The target is the HTH-type transcriptional regulator YbaQ from Sulfurospirillum diekertiae.

Target sequence: MKMMHREPTHPGVFLEEDYFKPLGLTHEEAAKLLGIDISMLEALLQKELRVSQELAMRLERVFKTEWEFWVNAQRAYDVWRQNQINTNTKV

Starting nanobody, numbered sequentially along the chain: QVQLVESGGGVVQPGRSLRLSCAASGSISNILLLGWYRQAPGKQRELVASIRYDGSYTNYADSVKGRFTISRDNSKNTMYLQMNSLKPEDTAVYYCYALKIVEDPLGLLSLEDYWGQGTQVTVSS

Predicted structure:
Amino acid sequence: MKMMHREPTHPGVFLEEDYFKPLGLTHEEAAKLLGIDISMLEALLQKELRVSQELAMRLERVFKTEWEFWVNAQRAYDVWRQNQINTNTKV
Amino acid sequence: QVQLVESGGGVVQPGRSLRLSCAASGSISNILLLGWYRQAPGKQRELVASIRYDGSYTNYADSVKGRFTISRDNSKNTMYLQMNSLKPEDTAVYYCYALKIVEDPLGLLSLEDYWGQGTQVTVSS
């Protein structure tokens, strides 16, 4: 049996755990800083929204972490999720 | 511009206490958060404790929970770190930190950090 790669951290999880919680930011405050709808932010935090380059550039503006970090984290999650779908469809 | 000046560092024996102070001056409007970071030789700078400017939220590194307490005095624009039960592994340069909401000329918001110059804390027998 092949060892499955463990789930990489979704960008929304990085955002909640490494930025919002340590700073004590409410979701309302964070959405205002980012200039996005709170429903869009909450969808990201629930892993229901993918980080676009536009959203990644907003994250860089506000939090100073390069936009490439966010896009790469999303890409790693997407690759893992596709592998999970492929594995789950095998008999 | 925010200027941050630390004081209260020194050399103490294990198990003793120190109280660090950080005085903030300059353009201190719209500060979101104040905090303390530390950096030991050969290690990366790490968060020790932070506090929202309005006092609504505090955060501590696991390694200092129950031993360190962050607080602030609004009337003096001063932040404190009470460090109790000090251990040799607490030896580091401690930096005062501020995070400020800034608005650029186009009206876009961002967060900007400011650092003090650091104060040495040495815990040794």

All structures and binding outcomes here are computed predictions rather than measurements.

## Variant 1: positions 57 and 110

True or false: Tyr57→Ser/Ser110→Gly in the nanobody strengthens predicted binding.

Result: False; predicted binding is far weaker. In the starting design, Tyr57 in CDR2 hydrogen-bonds to the backbone of target Lys21 and lies against target Leu23 and Gly24, while Ser110 in CDR3 touches target Arg61. The variant cannot be placed reliably on the target. Both substitutions remove contact surface, and either could be responsible.

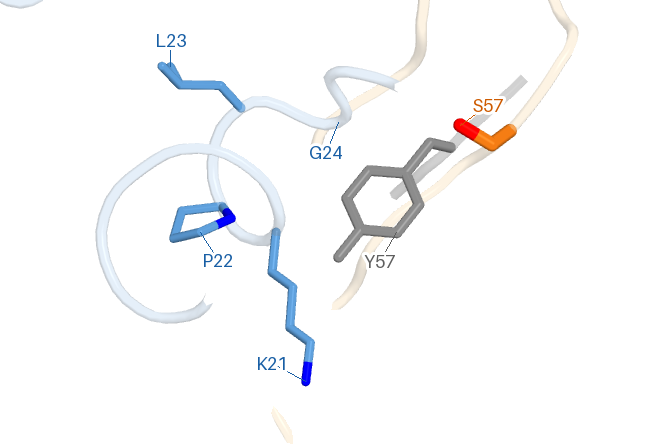
Tyr57→Ser beside target Lys21, Pro22, Leu23 and Gly24, with the old side chain gray, the new one orange and target residues blue. Dashes in these pictures mark polar contacts in a single prediction; the text counts only contacts that most of the models share.

## Variant 2: positions 52 and 57

After Arg52→Tyr/Tyr57→Ile, does predicted binding go down?

Result: Yes, it falls steeply. Arg52, also in CDR2, forms a salt bridge with target Glu29 and a hydrogen bond to the backbone of target Gly24. Tyrosine lacks the charge for that bridge, and isoleucine cannot repeat Tyr57's hydrogen bond. No dependable complex emerges, and the two effects cannot be separated.

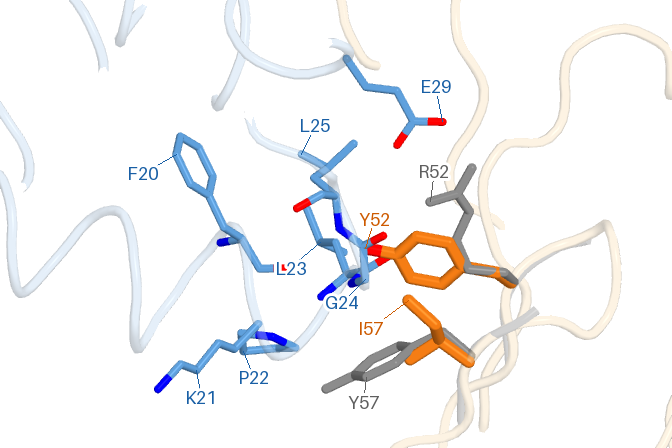
Arg52→Tyr/Tyr57→Ile laid onto the earlier design's pose, near target Lys21, Leu23, Gly24 and Glu29.

## Variant 3: positions 32 and 52

What is your best estimate: does Leu32→His/Arg52→His strengthen, weaken or preserve binding?

Result: It greatly weakens it, by this estimate, leaving the binding geometry uncertain. Leu32 in CDR1 makes a hydrophobic contact with target Leu25. Histidine is more polar than leucine, and it is shorter than arginine and mostly uncharged, so it may suit neither target Leu25 nor Glu29.

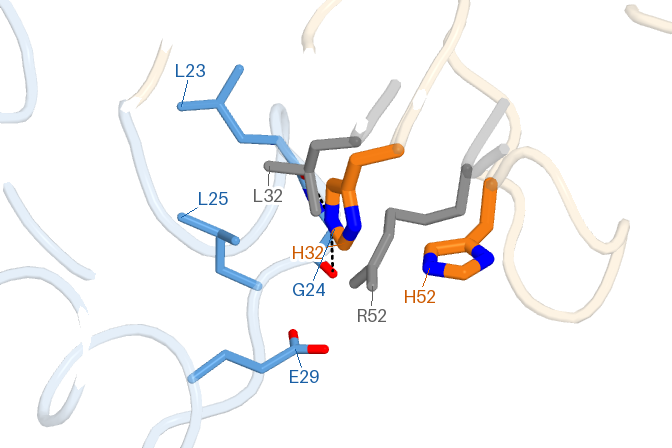
Leu32→His/Arg52→His with target Leu23, Gly24, Leu25 and Glu29.

## Variant 4: position 57

Could Tyr57→Met boost predicted affinity?

Result: Yes, the model favors it. Methionine gives up the hydrogen bond to target Lys21 and the contact with target Leu23, keeping the one with Gly24. That hydrogen bond is therefore dispensable. A flexible nonpolar chain may settle more easily against the glycine, though the contacts alone do not explain the gain. This becomes the best design so far.

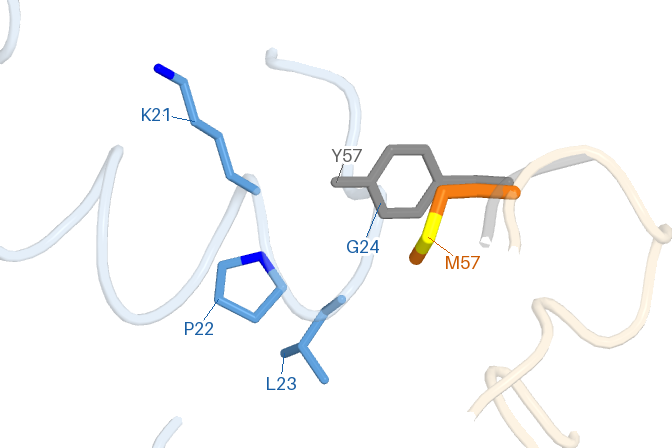
Tyr57→Met with target Lys21, Pro22, Leu23 and Gly24.

## Variant 5: position 99

True or false: adding Leu99→Phe strengthens predicted binding.

Result: False; it is predicted to be much weaker than in the best design so far. Leu99 in CDR3 rests on target Leu23, at the end of a helix. Phenylalanine is also hydrophobic, yet no credible bound arrangement is found, suggesting that its rigid ring is too bulky here.

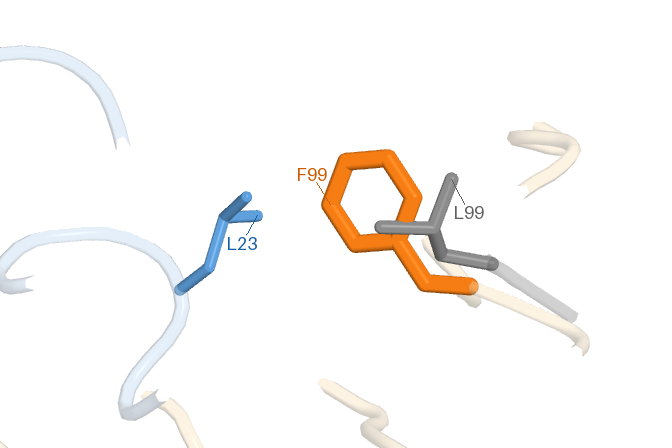
Leu99→Phe beside target Leu23.

## Variant 6: position 111

Does Leu111→Tyr lower predicted binding?

Result: Yes, sharply. Leu111 in CDR3 nestles among target Leu33, Val62 and Phe63, a hydrophobic patch formed by two helices. With tyrosine, the model cannot settle on a complex. The ring probably fits poorly, and its hydroxyl would gain little from such nonpolar neighbors.

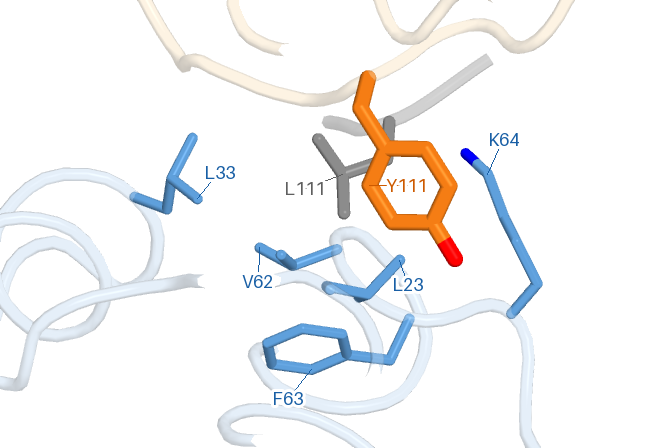
Leu111→Tyr with target Leu33, Val62 and Phe63.

## Variant 7: positions 32 and 57

Would you expect Leu32→Phe/Met57→Tyr to strengthen, weaken or preserve binding?

Result: It weakens it, according to the prediction. Phe32 touches target Leu25 as leucine did. Restored Tyr57 regains its hydrogen bond to target Lys21 and lies along Lys21, Leu23 and Gly24, so more contact need not mean a better design. Since methionine already outperformed tyrosine, the reversal may explain the loss; phenylalanine's own effect is unresolved.

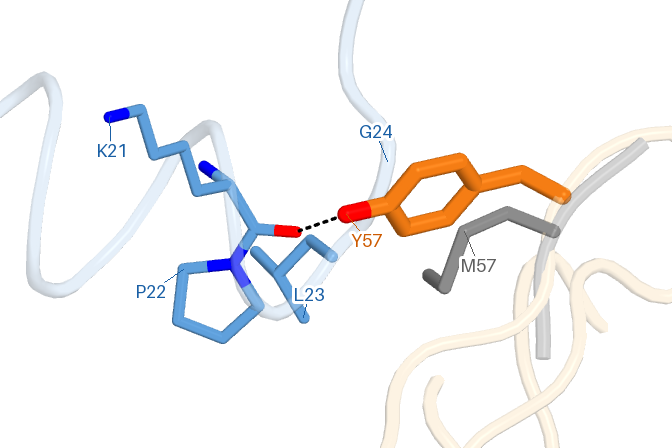
Met57→Tyr with target Lys21, Pro22, Leu23 and Gly24.

## Variant 8: positions 109 and 111

Could Leu109→Asp/Leu111→Val raise the computed affinity?

Result: No, it drops heavily, and the nanobody's placement becomes unreliable. Leu109 in CDR3 leans on target Lys32 and Leu33 and makes a backbone hydrogen bond to target Arg61. Aspartate would bring charge against the target's leucine, while the shorter valine may underfill the neighboring patch. Either could undermine the hydrophobic packing.

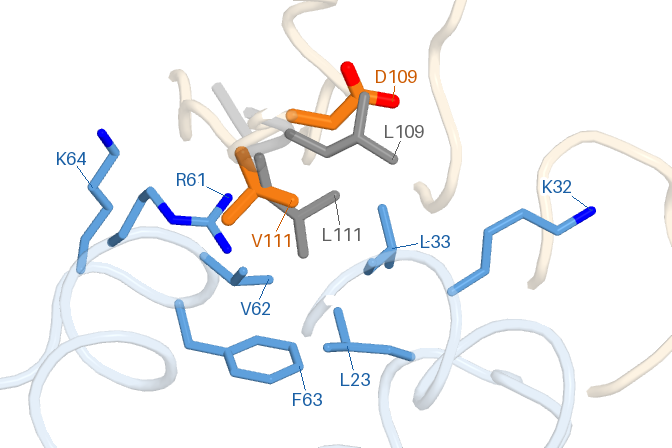
Leu109→Asp/Leu111→Val with target Lys32, Leu33, Arg61, Val62 and Phe63.

## Variant 9: positions 104 and 112

True or false: Asp104→Asn/Glu112→Asp strengthens modelled binding.

Result: True, modelled binding improves. Neither original CDR3 residue holds a steady contact with the target, and nor does Asn104. Asp112, however, forms a salt bridge with target Lys64 in a loop, perhaps because the shorter chain positions its charge better. Elsewhere, binder Asp54 now sits near target Glu29, a potentially repulsive pairing. The bridge is a plausible source of the gain, but neither substitution is tested alone. Both join Met57 in the best design so far.

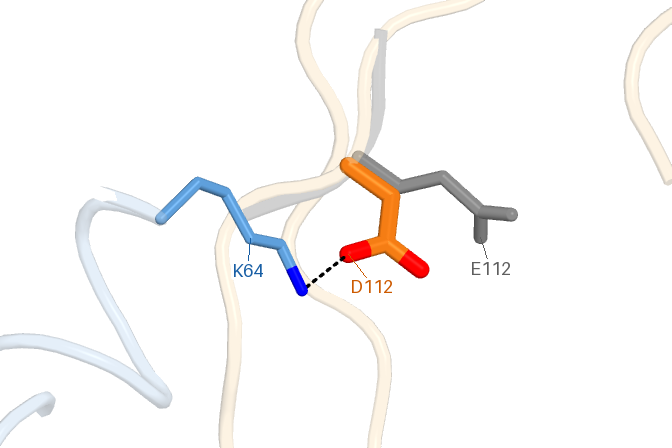
Glu112→Asp beside target Lys64.

## Variant 10: positions 109 and 111

With Leu109→Thr/Leu111→Trp, does predicted binding decline?

Result: Yes, by a wide margin. Both leucines touch target Leu33, and their backbones hydrogen-bond to target Arg61 and Val62, respectively. Threonine offers less nonpolar surface, while tryptophan needs much more room. The variant has no trustworthy docking, possibly because altered packing also displaces those backbone bonds.

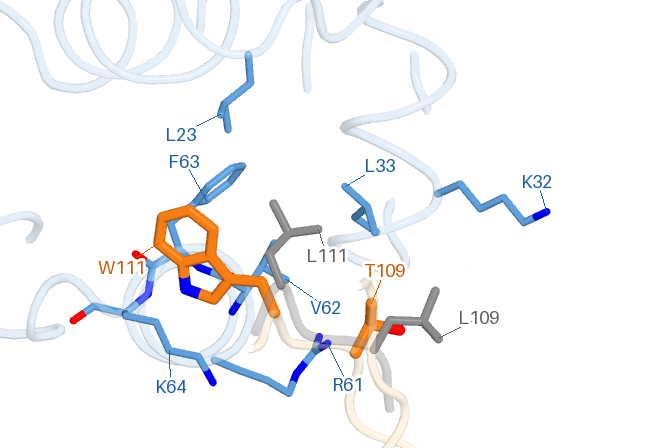
Leu109→Thr/Leu111→Trp laid onto the earlier design's pose, near target Leu33, Arg61, Val62 and Phe63.

## Variant 11: positions 33 and 99

By your estimate, does Leu33→Trp/Leu99→Ala in the nanobody strengthen, weaken or preserve binding?

Result: It weakens predicted binding severely. The binder's Leu33, in CDR1, shares target Leu23 with Leu99. Enlarging one side chain and shrinking the other might conserve bulk, but no convincing complex results. Tryptophan may crowd the site, alanine may leave a gap, or both.

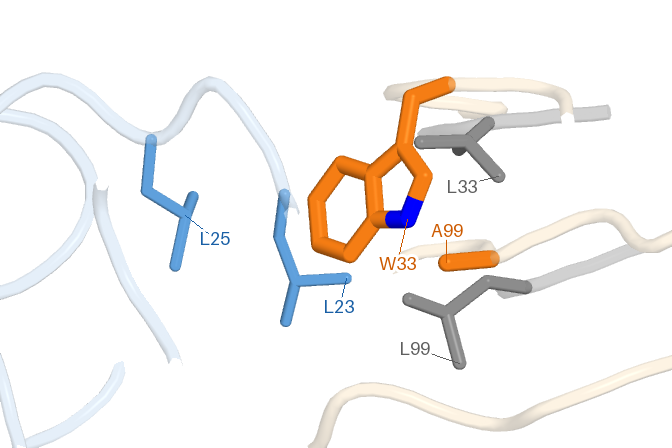
Binder Leu33→Trp/Leu99→Ala with target Leu23 and Leu25.

## Variant 12: position 52

Could Arg52→Tyr on its own boost predicted affinity?

Result: No, it is expected to cut affinity drastically. This substitution alone leaves the bound orientation in doubt. Arginine's long, charged side chain reaches both target Glu29 and the Gly24 backbone, a double role that neutral tyrosine presumably cannot fill. The same loss could have sufficed in variant 2.

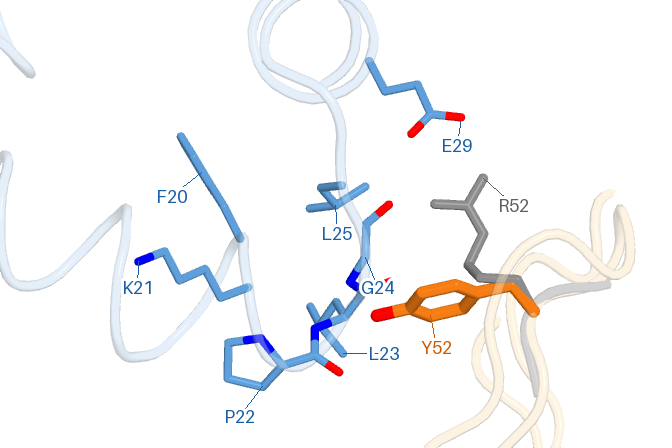
Arg52→Tyr laid onto the earlier design's pose, near target Gly24, Leu25 and Glu29.

## Variant 13: position 99

True or false: Leu99→Ile strengthens predicted binding.

Result: False; the prediction is essentially unchanged. Isoleucine only grazes target Leu23, where leucine sat firmly against it. Set beside the phenylalanine variant, this suggests that the position tolerates looser contact from a side chain of the same size better than added bulk. Leu99 stays.

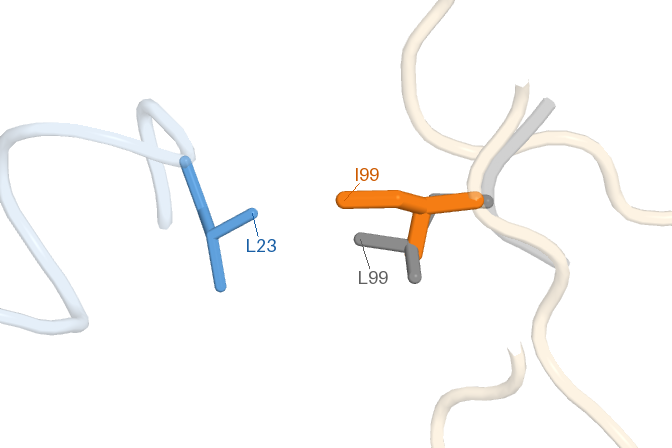
Leu99→Ile beside target Leu23.

## Variant 14: position 59

After Asn59→Leu, does computed binding go down?

Result: No, it goes up instead. At this CDR2 position, asparagine and leucine alike only brush target Pro22. A nonpolar side chain may be a better neighbor for the proline ring, but the contacts show no clear cause. Leu59 is carried into the best design so far.

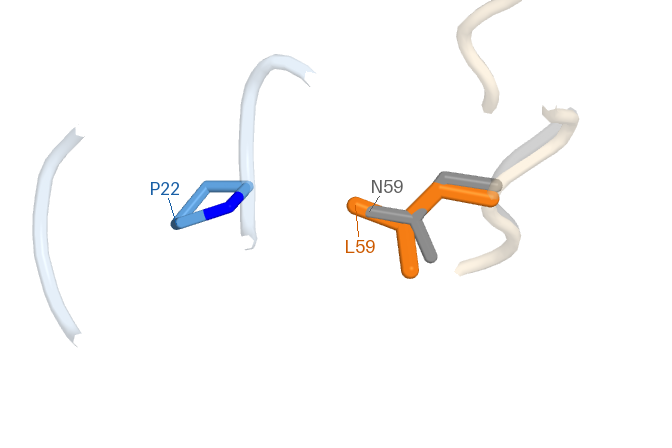
Asn59→Leu beside target Pro22.

## Variant 15: positions 32 and 108

What would you predict for Leu32→Gln/Leu108→Arg: stronger, weaker or similar binding?

Result: Far weaker, by this estimate, with no well-defined complex. Leu32 covers target Leu25, and Leu108 in CDR3 lies against target Arg61. Glutamine makes the first contact polar, and arginine brings positive charge toward another arginine. Both are plausible penalties, and their shares are unknown.

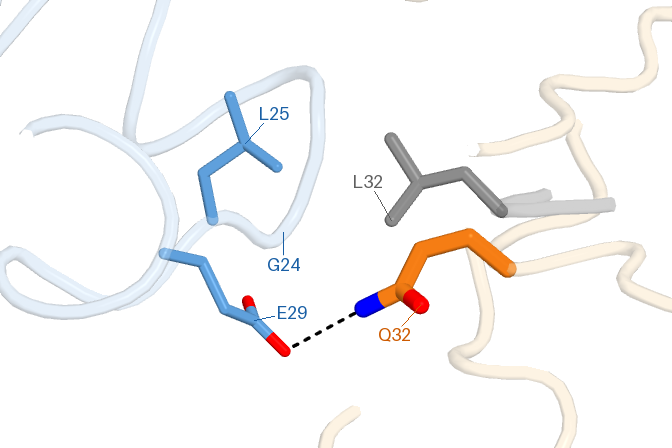
Leu32→Gln with target Gly24, Leu25 and Glu29.

## Variant 16: position 108

Could Leu108→Pro improve modelled affinity?

Result: No, modelled affinity falls a long way, and the model loses confidence in where the nanobody sits. Proline has less reach toward target Arg61 and restricts the backbone. It may distort the adjoining stretch of CDR3, where Leu109 and Leu111 make their backbone hydrogen bonds.

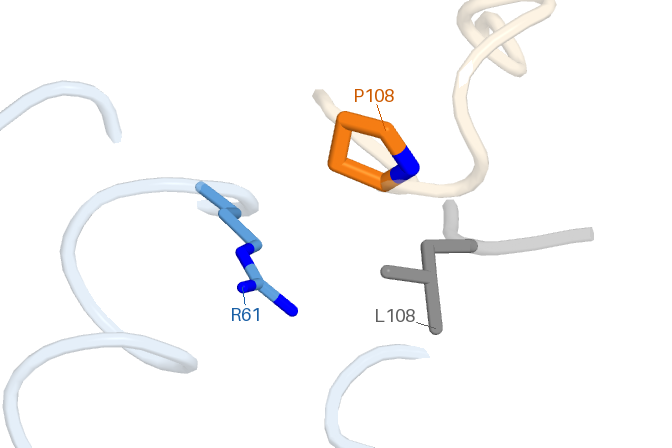
Leu108→Pro beside target Arg61.

## Variant 17: position 110

True or false: Ser110→Thr strengthens predicted binding.

Result: False; predicted binding gets weaker. Threonine touches target Arg61 just as serine does, so the contacts leave the loss unexplained. Its extra methyl group might hinder the backbone shape needed between Leu109 and Leu111. Serine is kept.

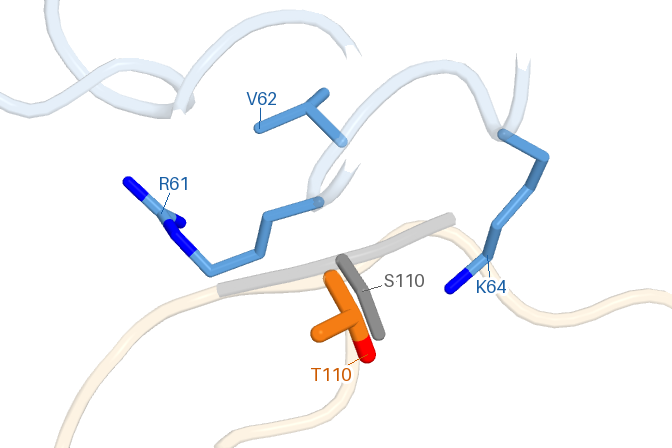
Ser110→Thr with target Arg61, Val62 and Lys64.

## Variant 18: positions 99 and 111

Does Leu99→Arg/Leu111→Phe reduce expected binding?

Result: Yes, very substantially, and no reliable binding mode remains. Arginine puts a charge where leucine met target Leu23, and phenylalanine puts a ring against target Leu33, Val62 and Phe63. Neither is isolated here, although the result fits the earlier sensitivity of both positions to larger side chains.

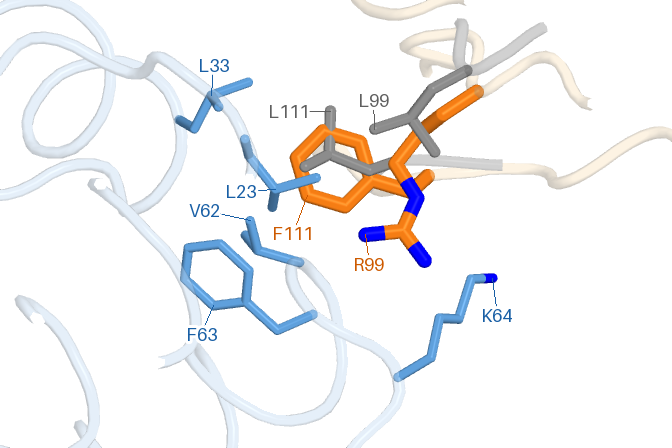
Leu99→Arg/Leu111→Phe with target Leu23, Leu33, Val62 and Phe63.

## What the target favors

The best design overall is variant 14, carrying Tyr57→Met/Asn59→Leu/Asp104→Asn/Glu112→Asp. It is predicted to bind far better than the starting nanobody, with moderate confidence in the modelled interface.

Final sequence: QVQLVESGGGVVQPGRSLRLSCAASGSISNILLLGWYRQAPGKQRELVASIRYDGSMTLYADSVKGRFTISRDNSKNTMYLQMNSLKPEDTAVYYCYALKIVENPLGLLSLDDYWGQGTQVTVSS

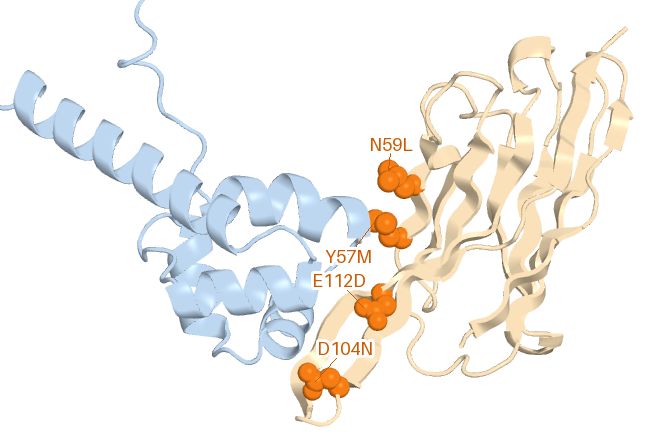
The final complex, with the target pale blue, the binder pale orange and the side chains that differ from the start as orange spheres.

The predictions favor medium-sized aliphatic side chains on two hydrophobic areas of the target. At the first, binder Leu33 and Leu99 meet target Leu23, and binder Leu32 meets target Leu25. Isoleucine also serves at 99. Nearby, methionine is preferred to tyrosine at 57, where it finally touches both target Leu23 and Gly24, and leucine is preferred to asparagine at 59.

At the second area, binder Ile101, Leu109 and Leu111 gather around target Leu33, with Leu111 also reaching Val62 and Phe63. Binder Leu108 and Ser110 lie against target Arg61, while backbone hydrogen bonds tie this stretch to Arg61 and Val62.

Charge is favored where it has a partner: binder Arg52 with target Glu29 and the Gly24 backbone, and probably binder Asp112 with target Lys64. Binder Asp54 remains close to the like-charged Glu29, and changing it is untested.

The predictions argue against replacing Arg52, placing aromatic rings at 99 or 111, and using proline at 108 or threonine at 110. Polar or charged replacements for the interface leucines also look unfavorable, although that evidence comes mostly from paired substitutions.